The target, a gammaproteobacterial protein annotated as "Transposase and inactivated derivatives": MPIIAPIPRNERRHMHKAVHKTADKNHARRLMAMLMLHRGESLTHVAKTLCAARSSVGRWINWFTLFGAEGLKSLPPGRQRK

The starting design, an 88-residue minibinder: MKGVDLSKMSDKELDKLLAEARERFKKKHFREGKKMPGIKMSDKALKKRIEEAWERQKIHFRSMHKAAVANPKDKRLSKAFKEIIDNL

Here is the predicted structure of the unmutated complex.
């Protein structure tokens, strides 16, 4: 049982294509995270595989929940660049 | 929240936990949504989007509970549930 709500098949197909088309590595990584979670991979495993903190993946889940795949594009950092 | 065991949780216990989780979810997402300068929404539109997102998440939590009750020896669902709740 996946830890995120089911993602519709059409949206998953779009996300797979976007992973290959995007020039933004962070966008691709966040899309991959959601697809891995949809397949039932644990939050910890996804974070480890994608070299991200568990809290970052949790935040990406929240963004995806609110805004869908569009919310995973490079959002502006707060007031400071990383 | 200590060692959550979904297989032993009643429907009433789940509903209470989800009601508490819903309030944290709404508060956090409203606060963070208002801070996201790339996305502009009225407070009403943001609250509606948050409610819709919560309803989908709640359905998922209930599906996890039903599956855990059906397979009480499988602890993976309880661990996944705790991780989601802790990271809302």
């Amino acid at each position: 049982m996946p830890i995120i709500a089911p993602i519709p098949r059409n949206e998953r197909r779009h996300m797979h294509k976007a992973v290959h088309k995007t020039a933004d590595k962070n966008h691709a990584r966040r899309l991959m995270a959601m697809l891995m979670l949809h397949r039932g991979e644990s939050l910890t495993h996804v974070a480890k595989t994608l070299c991200a903190a568990r809290s970052s993946v949790g935040r990406w889940i929240n963004w995806f929940t609110l805004f869908g795949a569009e919310g995973l594009k490079s959002l502006p950092p707060g007031r400071q660049r990383k | 929240m200590k060692g959550v065991d979904l297989s032993k949780m009643s429907d009433k216990e789940l509903d209470k936990l989800l009601a508490e989780a819903r309030e944290r979810f709404k508060k956090k997402h409203f606060r963070e949504g208002k801070k996201m300068p790339g996305i502009k929404m009225s407070d009403k539109a943001l609250k509606k989007r948050i409610e819709e997102a919560w309803e989908r998440q709640k359905i998922h939590f209930r599906s996890m509970h039903k599956a855990a009750v059906a397979n009480p020896k499988d602890k993976r669902l309880s661990k996944a549930f705790k991780e989601i709740i802790d990271n809302l």

The site on the target combines its N-terminal stretch, M1 to P6, with a helical patch of N62, W63, T65, L66, F67, E70 and G71, and the loop residues L75 and R79. Every structure and binding outcome here is computed rather than measured. Each round edits the template, the best binder so far. At first this is the starting design, which has no reliable predicted placement on the target.

Q: True or false: with A67->M in helix 2, the binder is no longer predicted to bind as well as the template.

A: False; it is predicted to bind about as well. With either side chain the binder lacks a reliable placement, and the template stays.

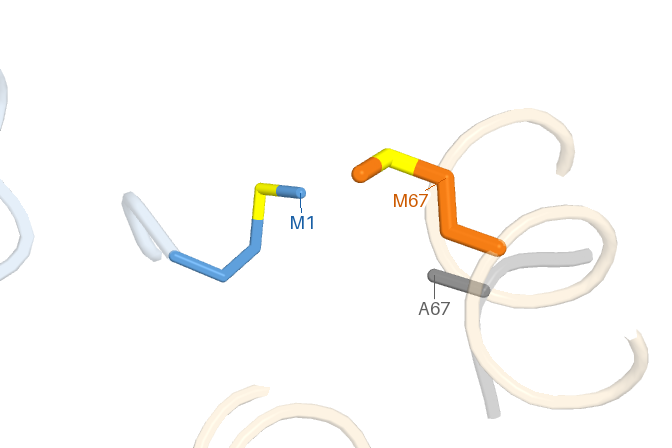
A67->M near target M1, with the old side chain gray, the new one orange and target residues blue. These views use one predicted model apiece and draw its polar contacts as dashes; the description keeps to bonds found in a majority of the models.

Q: Does the loop edit M41->F enhance predicted affinity over the template?

A: No, it is comparable. An aromatic ring here leaves the docking just as uncertain, so M41 remains.

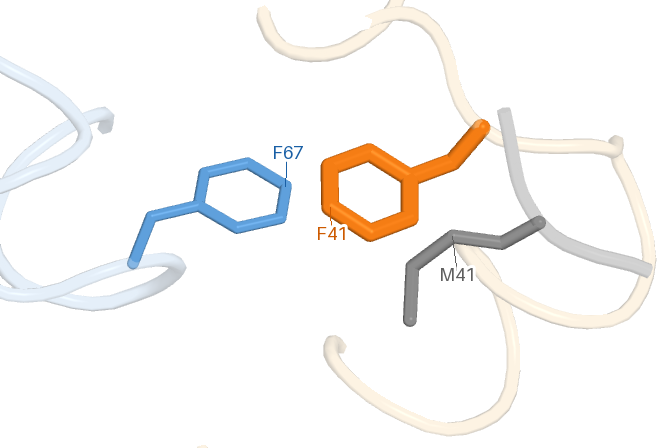
M41->F with target F67.

Q: Claim: the H29->F variant, edited in helix 1, and the template are predicted to bind about equally. True or false?

A: False; the variant is predicted to bind far better and becomes the template. The binder now has a well-defined position, with F29 resting against target N62, T65 and L66. A nonpolar ring probably suits the leucine and the threonine's methyl group better than polar histidine does.

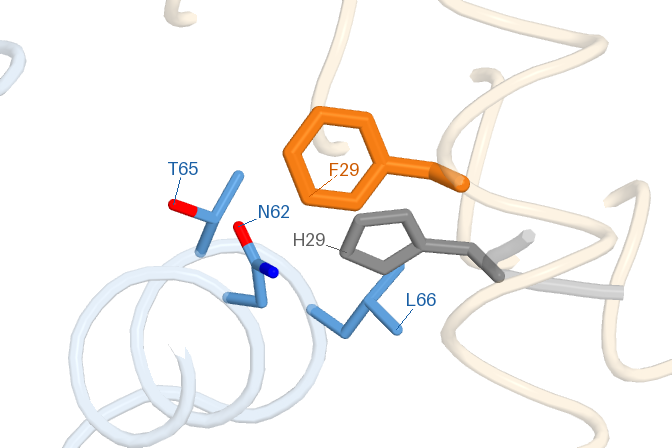
H29->F with target N62, T65 and L66.

Q: True or false: R76->V in helix 3 changes predicted binding very little.

A: True. Arginine lies against target M1 and valine has no lasting contact, which suggests that this interaction is dispensable. The template keeps R76.

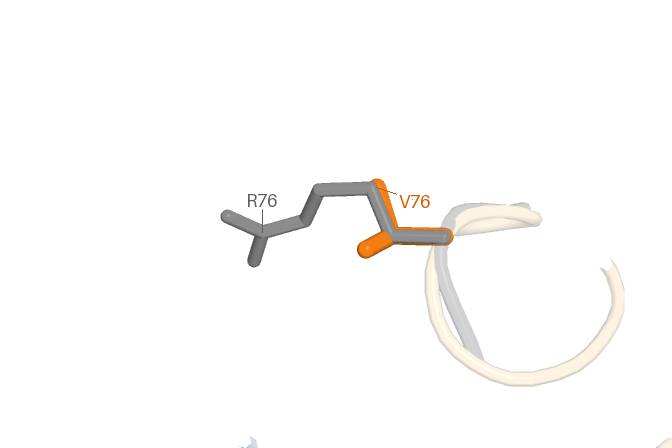
R76->V, with the old binder laid onto the new pose and no target residue close enough to draw.

Q: How does predicted affinity change with I39->K in a loop and K58->E in helix 2?

A: It rises, and both edits are kept. I39 sits against target F67, whereas K39 only grazes target E70; position 58 makes no steady contact either way. Attraction between lysine and glutamate may help, but neither edit can be credited alone.

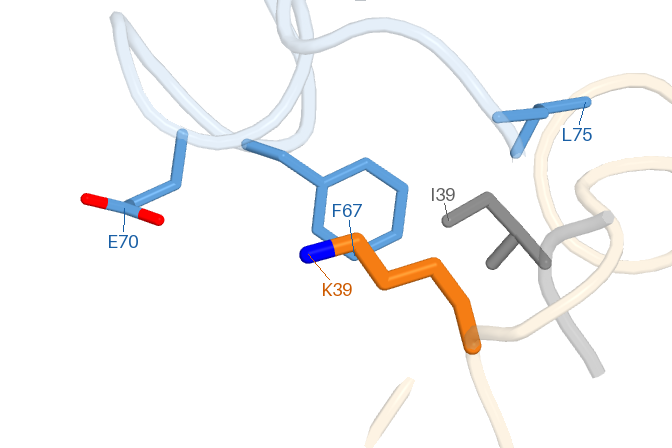
I39->K with target F67, E70 and L75.

Q: True or false: with F61->L in helix 2 and N87->D in helix 3, modelled binding falls short of the template's.

A: False; it improves, and this variant becomes the template. Position 61 stays off the interface, D87 newly brushes target N62, and binder E83 now settles against target I3. A shift of helix 3 may contribute, though either edit could be responsible.

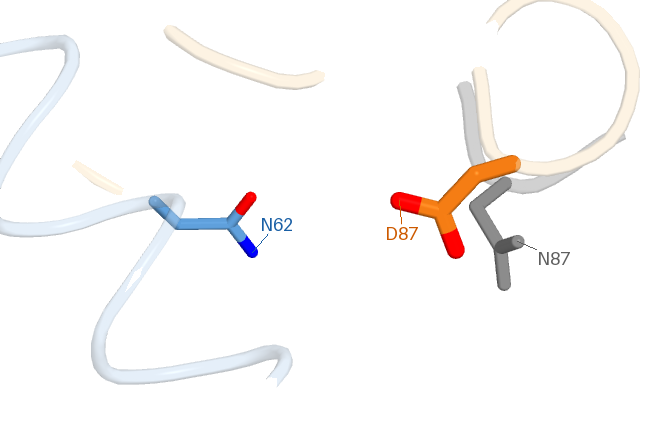
N87->D with target N62.

Q: Do F29->L in helix 1 and I84->V in helix 3 enhance predicted affinity?

A: No, it is diminished, and both are dropped. L29 holds on to target N62 and L66 but loses T65, as does binder F25. V84 still meets target I3. Leucine seems to cover less of the patch than the ring does, although the smaller valine may share the blame.

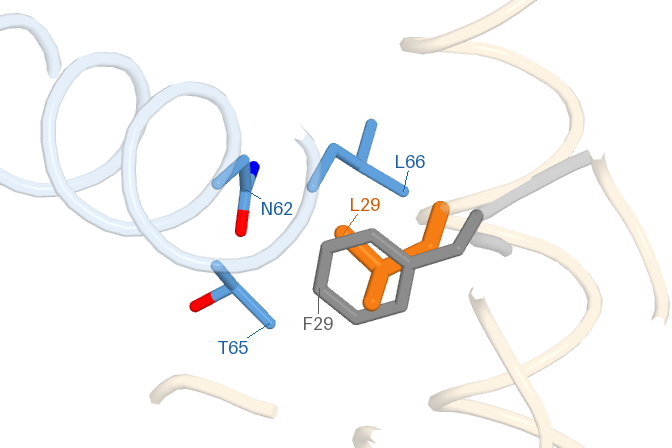
F29->L with target N62, T65 and L66.

Q: Claim: with H60->N in helix 2 and I84->Q in helix 3, computed binding about equals the template's. True or false?

A: False; it is far worse, so the template stands. H60 hydrogen-bonds to the backbone of target P2 and I4 and presses on P2, A5 and P6, while N60 retains only P6. Q84 gives up target I3 for glancing contacts with P2, I4 and A5. Binder P37 also loses target L75, and binder E83 loses target I3. Together the edits appear to loosen the grip on the target's N-terminal stretch.

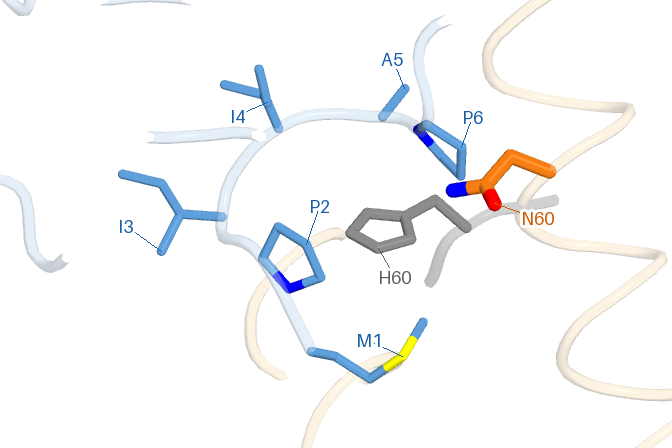
H60->N with target M1 to P6.

Q: True or false: D11->E in helix 1 makes little difference to predicted binding.

A: True. The charge is preserved, and neither side chain has a steady partner on the target. D11 stays.

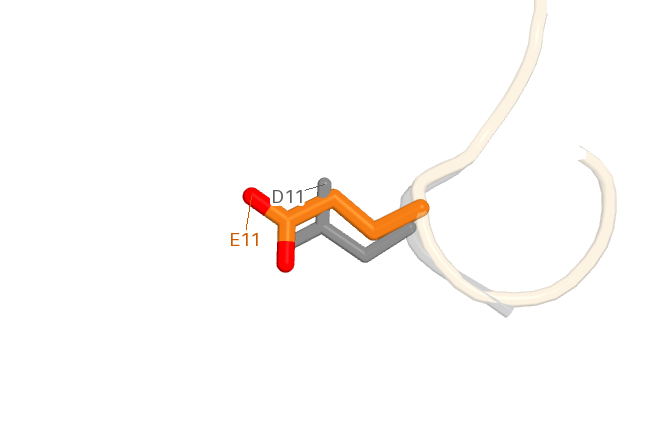
D11->E, with no target residue close enough to draw.

Q: What happens to predicted affinity with A53->S in helix 2?

A: It falls, and the edit is discarded. Alanine only skims target T65, whereas serine sits against it and hydrogen-bonds to its backbone. These added contacts do not explain the loss; perhaps stripping water from the hydroxyl costs more than the bond repays.

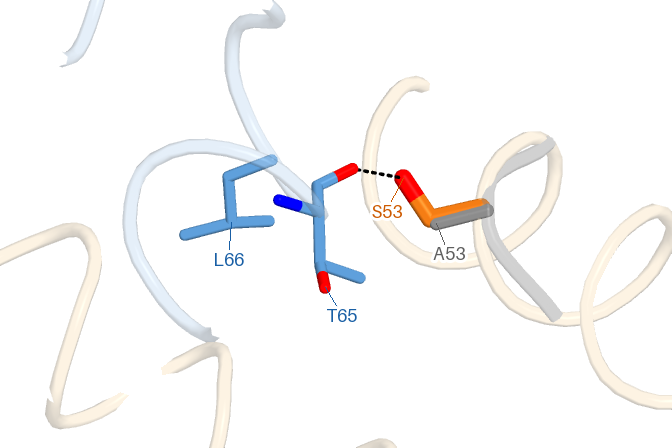
A53->S with target T65 and L66.

Q: True or false: with R56->I and Q57->E in helix 2, the binder is no longer expected to bind as well as the template.

A: True, it is expected to bind far less well, and neither edit is kept. R56 hydrogen-bonds to the backbone of target T65. Isoleucine's side chain cannot, and merely grazes T65 and A5. Position 57 moves its light contact from target A5 to N62, and binder E83 loses target I3. The missing bond is a plausible cause, but the pair also makes this helix more negative.

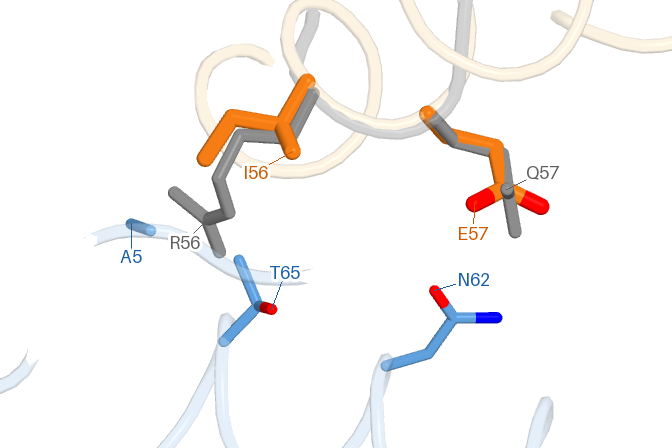
R56->I and Q57->E with target A5, N62 and T65, the old binder laid onto the new pose.

Q: Does the variant with E32->D in helix 1 and E83->Q in helix 3 show enhanced predicted affinity?

A: No, it is greatly diminished, and the template is unchanged. E32 lightly touches target N62 and L66, while the shorter D32 reaches only N62. E83 rests on target I3, while Q83 just brushes I3 and L43. These modest changes do not fully explain so large a drop.

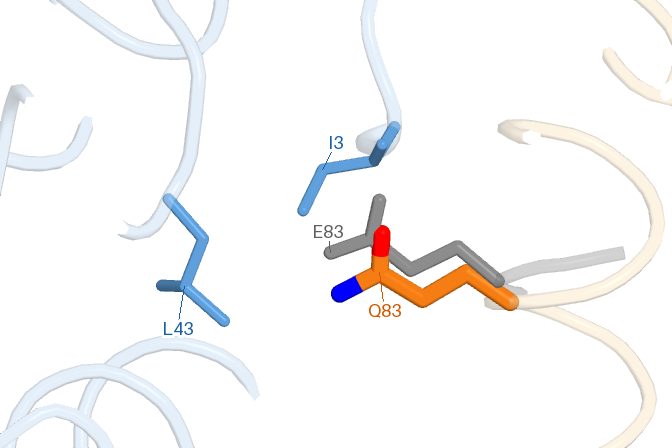
E83->Q with target I3 and L43.

Q: Claim: R49->D in helix 2 with I84->Q in helix 3 leaves predicted binding about equal. True or false?

A: False; it is far worse, and the variant is set aside. R49 hydrogen-bonds to the backbone of target L66 and lies along L66 and F67, and I84 meets target I3. After the edits, the binder can no longer be placed reliably. Aspartate lacks arginine's reach and hydrogen-bond donors, and glutamine is a polar replacement for a hydrophobic contact, so both may hurt.

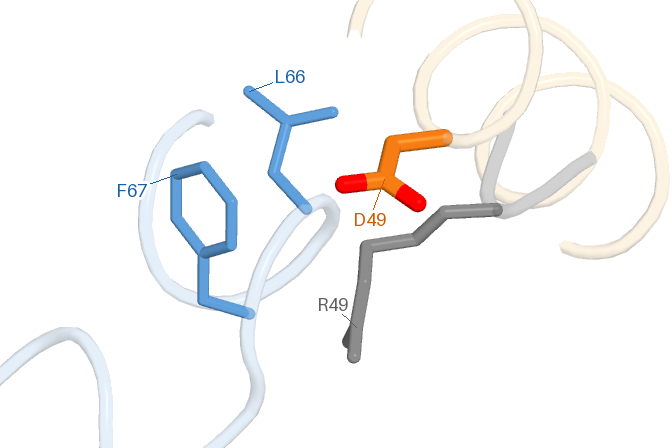
R49->D with target L66 and F67.

Q: True or false: L77->P in helix 3 changes modelled binding very little.

A: False; it improves, and P77 joins the template. Proline sits against target M1 as leucine does, and binder A80 now reaches M1 too. Proline often disrupts helices, but here its compact, rigid ring may let the target's first residue come closer.

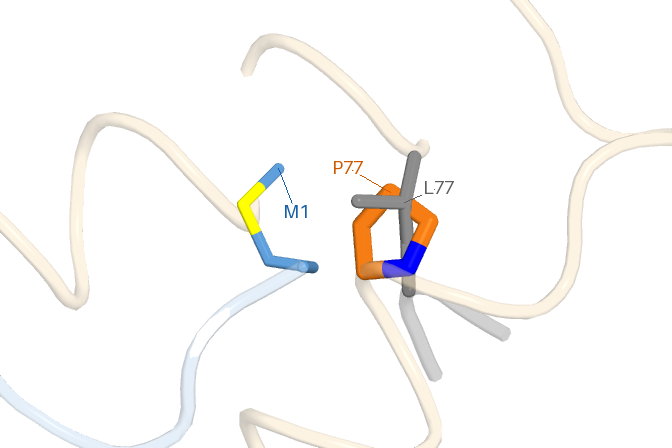
L77->P with target M1.

Q: How does predicted affinity respond to F29->I in helix 1?

A: It falls sharply, so F29 stays. Isoleucine keeps target N62 and L66 but loses T65. Binder R49 stops leaning on target L66, and a closer contact between binder E32 and target N62 does not compensate. Hydrophobicity alone seems insufficient here; the broad, flat ring probably matters.

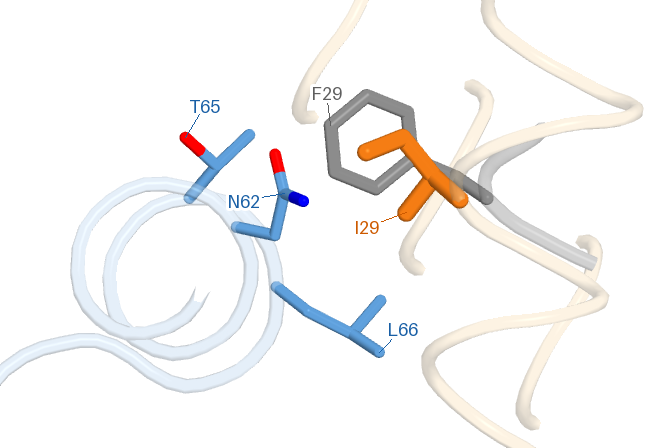
F29->I with target N62, T65 and L66.

Q: True or false: with F25->D in helix 1, predicted binding drops below the template's.

A: True, and F25 is retained. Its ring rests on target T65, whereas aspartate finds no steady contact. Binder R49 also loses its packing on target L66, and binder R56 its hydrogen bond to target T65, suggesting that the ring helps hold nearby contacts in place.

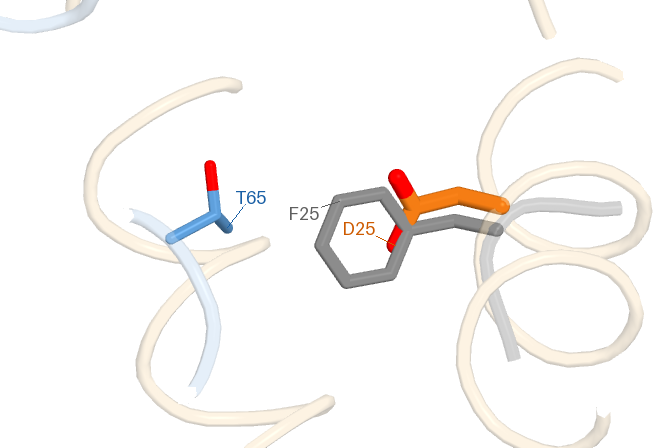
F25->D with target T65.

Q: Does H60->N alone, in helix 2, enhance computed affinity?

A: No, it is much diminished, and H60 stays. Asparagine keeps the hydrogen bond to the backbone of target I4 but loses the bond to P2 and the packing on A5 and P6. Binder F25 and R49 also lose their packing on target T65 and L66, respectively. Histidine probably suits this spot because it combines hydrogen bonding with a ring that fits against nonpolar neighbours.

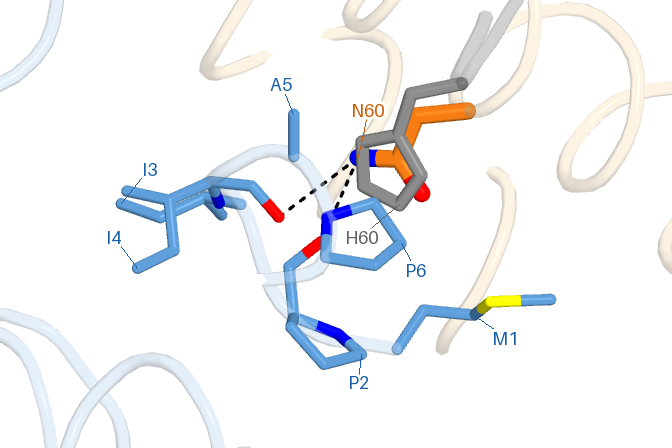
H60->N with target M1 to P6.

Q: Claim: the variant with F29->E in helix 1 and H60->Q in helix 2 is predicted to bind about as well as the template. True or false?

A: False; it is predicted to bind far worse and is not kept. F29 covers target N62, T65 and L66, and H60 holds target P2, I4, A5 and P6. With both rings replaced by flexible polar side chains, no dependable docking remains, though their separate costs cannot be told apart.

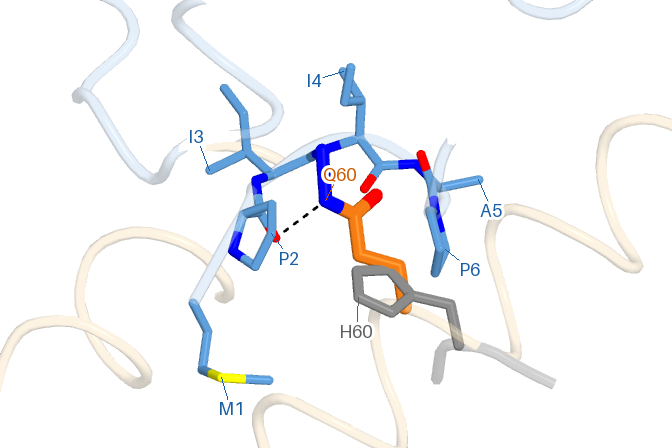
H60->Q with target M1 to P6.

The best design carries H29->F, I39->K, K58->E, F61->L, L77->P and N87->D. It has a confidently modelled interface and is predicted to bind far better than the start.

Its sequence: MKGVDLSKMSDKELDKLLAEARERFKKKFFREGKKMPGKKMSDKALKKRIEEAWERQEIHLRSMHKAAVANPKDKRPSKAFKEIIDDL

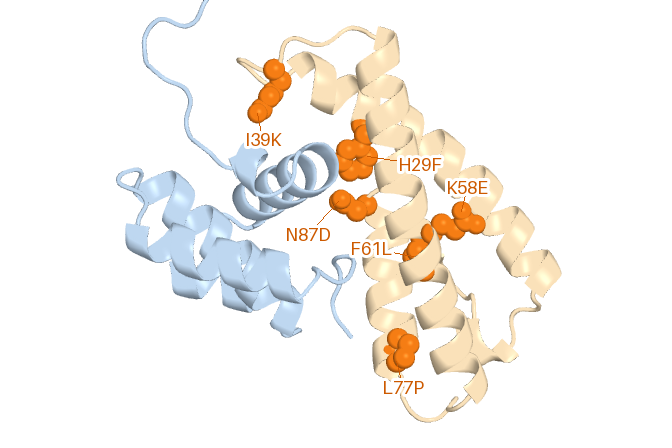
The final complex, with the target pale blue, the binder pale orange and side chains that differ from the start as orange spheres.

The predictions favor a binder that holds both parts of the site. At the target's helical patch, they favor aromatic rings at binder positions 25 and 29, and long hydrogen-bond donors, R49 and R56, reaching the backbone of target L66 and T65. The binder's loop adds M36, K39 and M41 around target F67, with M36 also on target W63 and P37 on target L75 and R79.

At the target's N-terminal stretch, they favor binder H60 for backbone hydrogen bonds and packing, and a compact P77, which joins binder M64 and A80 around target M1. Binder E83 and I84 cover target I3. The evidence for binder positions 49, 56, 83 and 84 comes from paired edits and is less certain.

The predictions argue against aliphatic side chains at binder position 29, aspartate at 25, asparagine at 60 and serine in place of A53, even though that serine adds a hydrogen bond.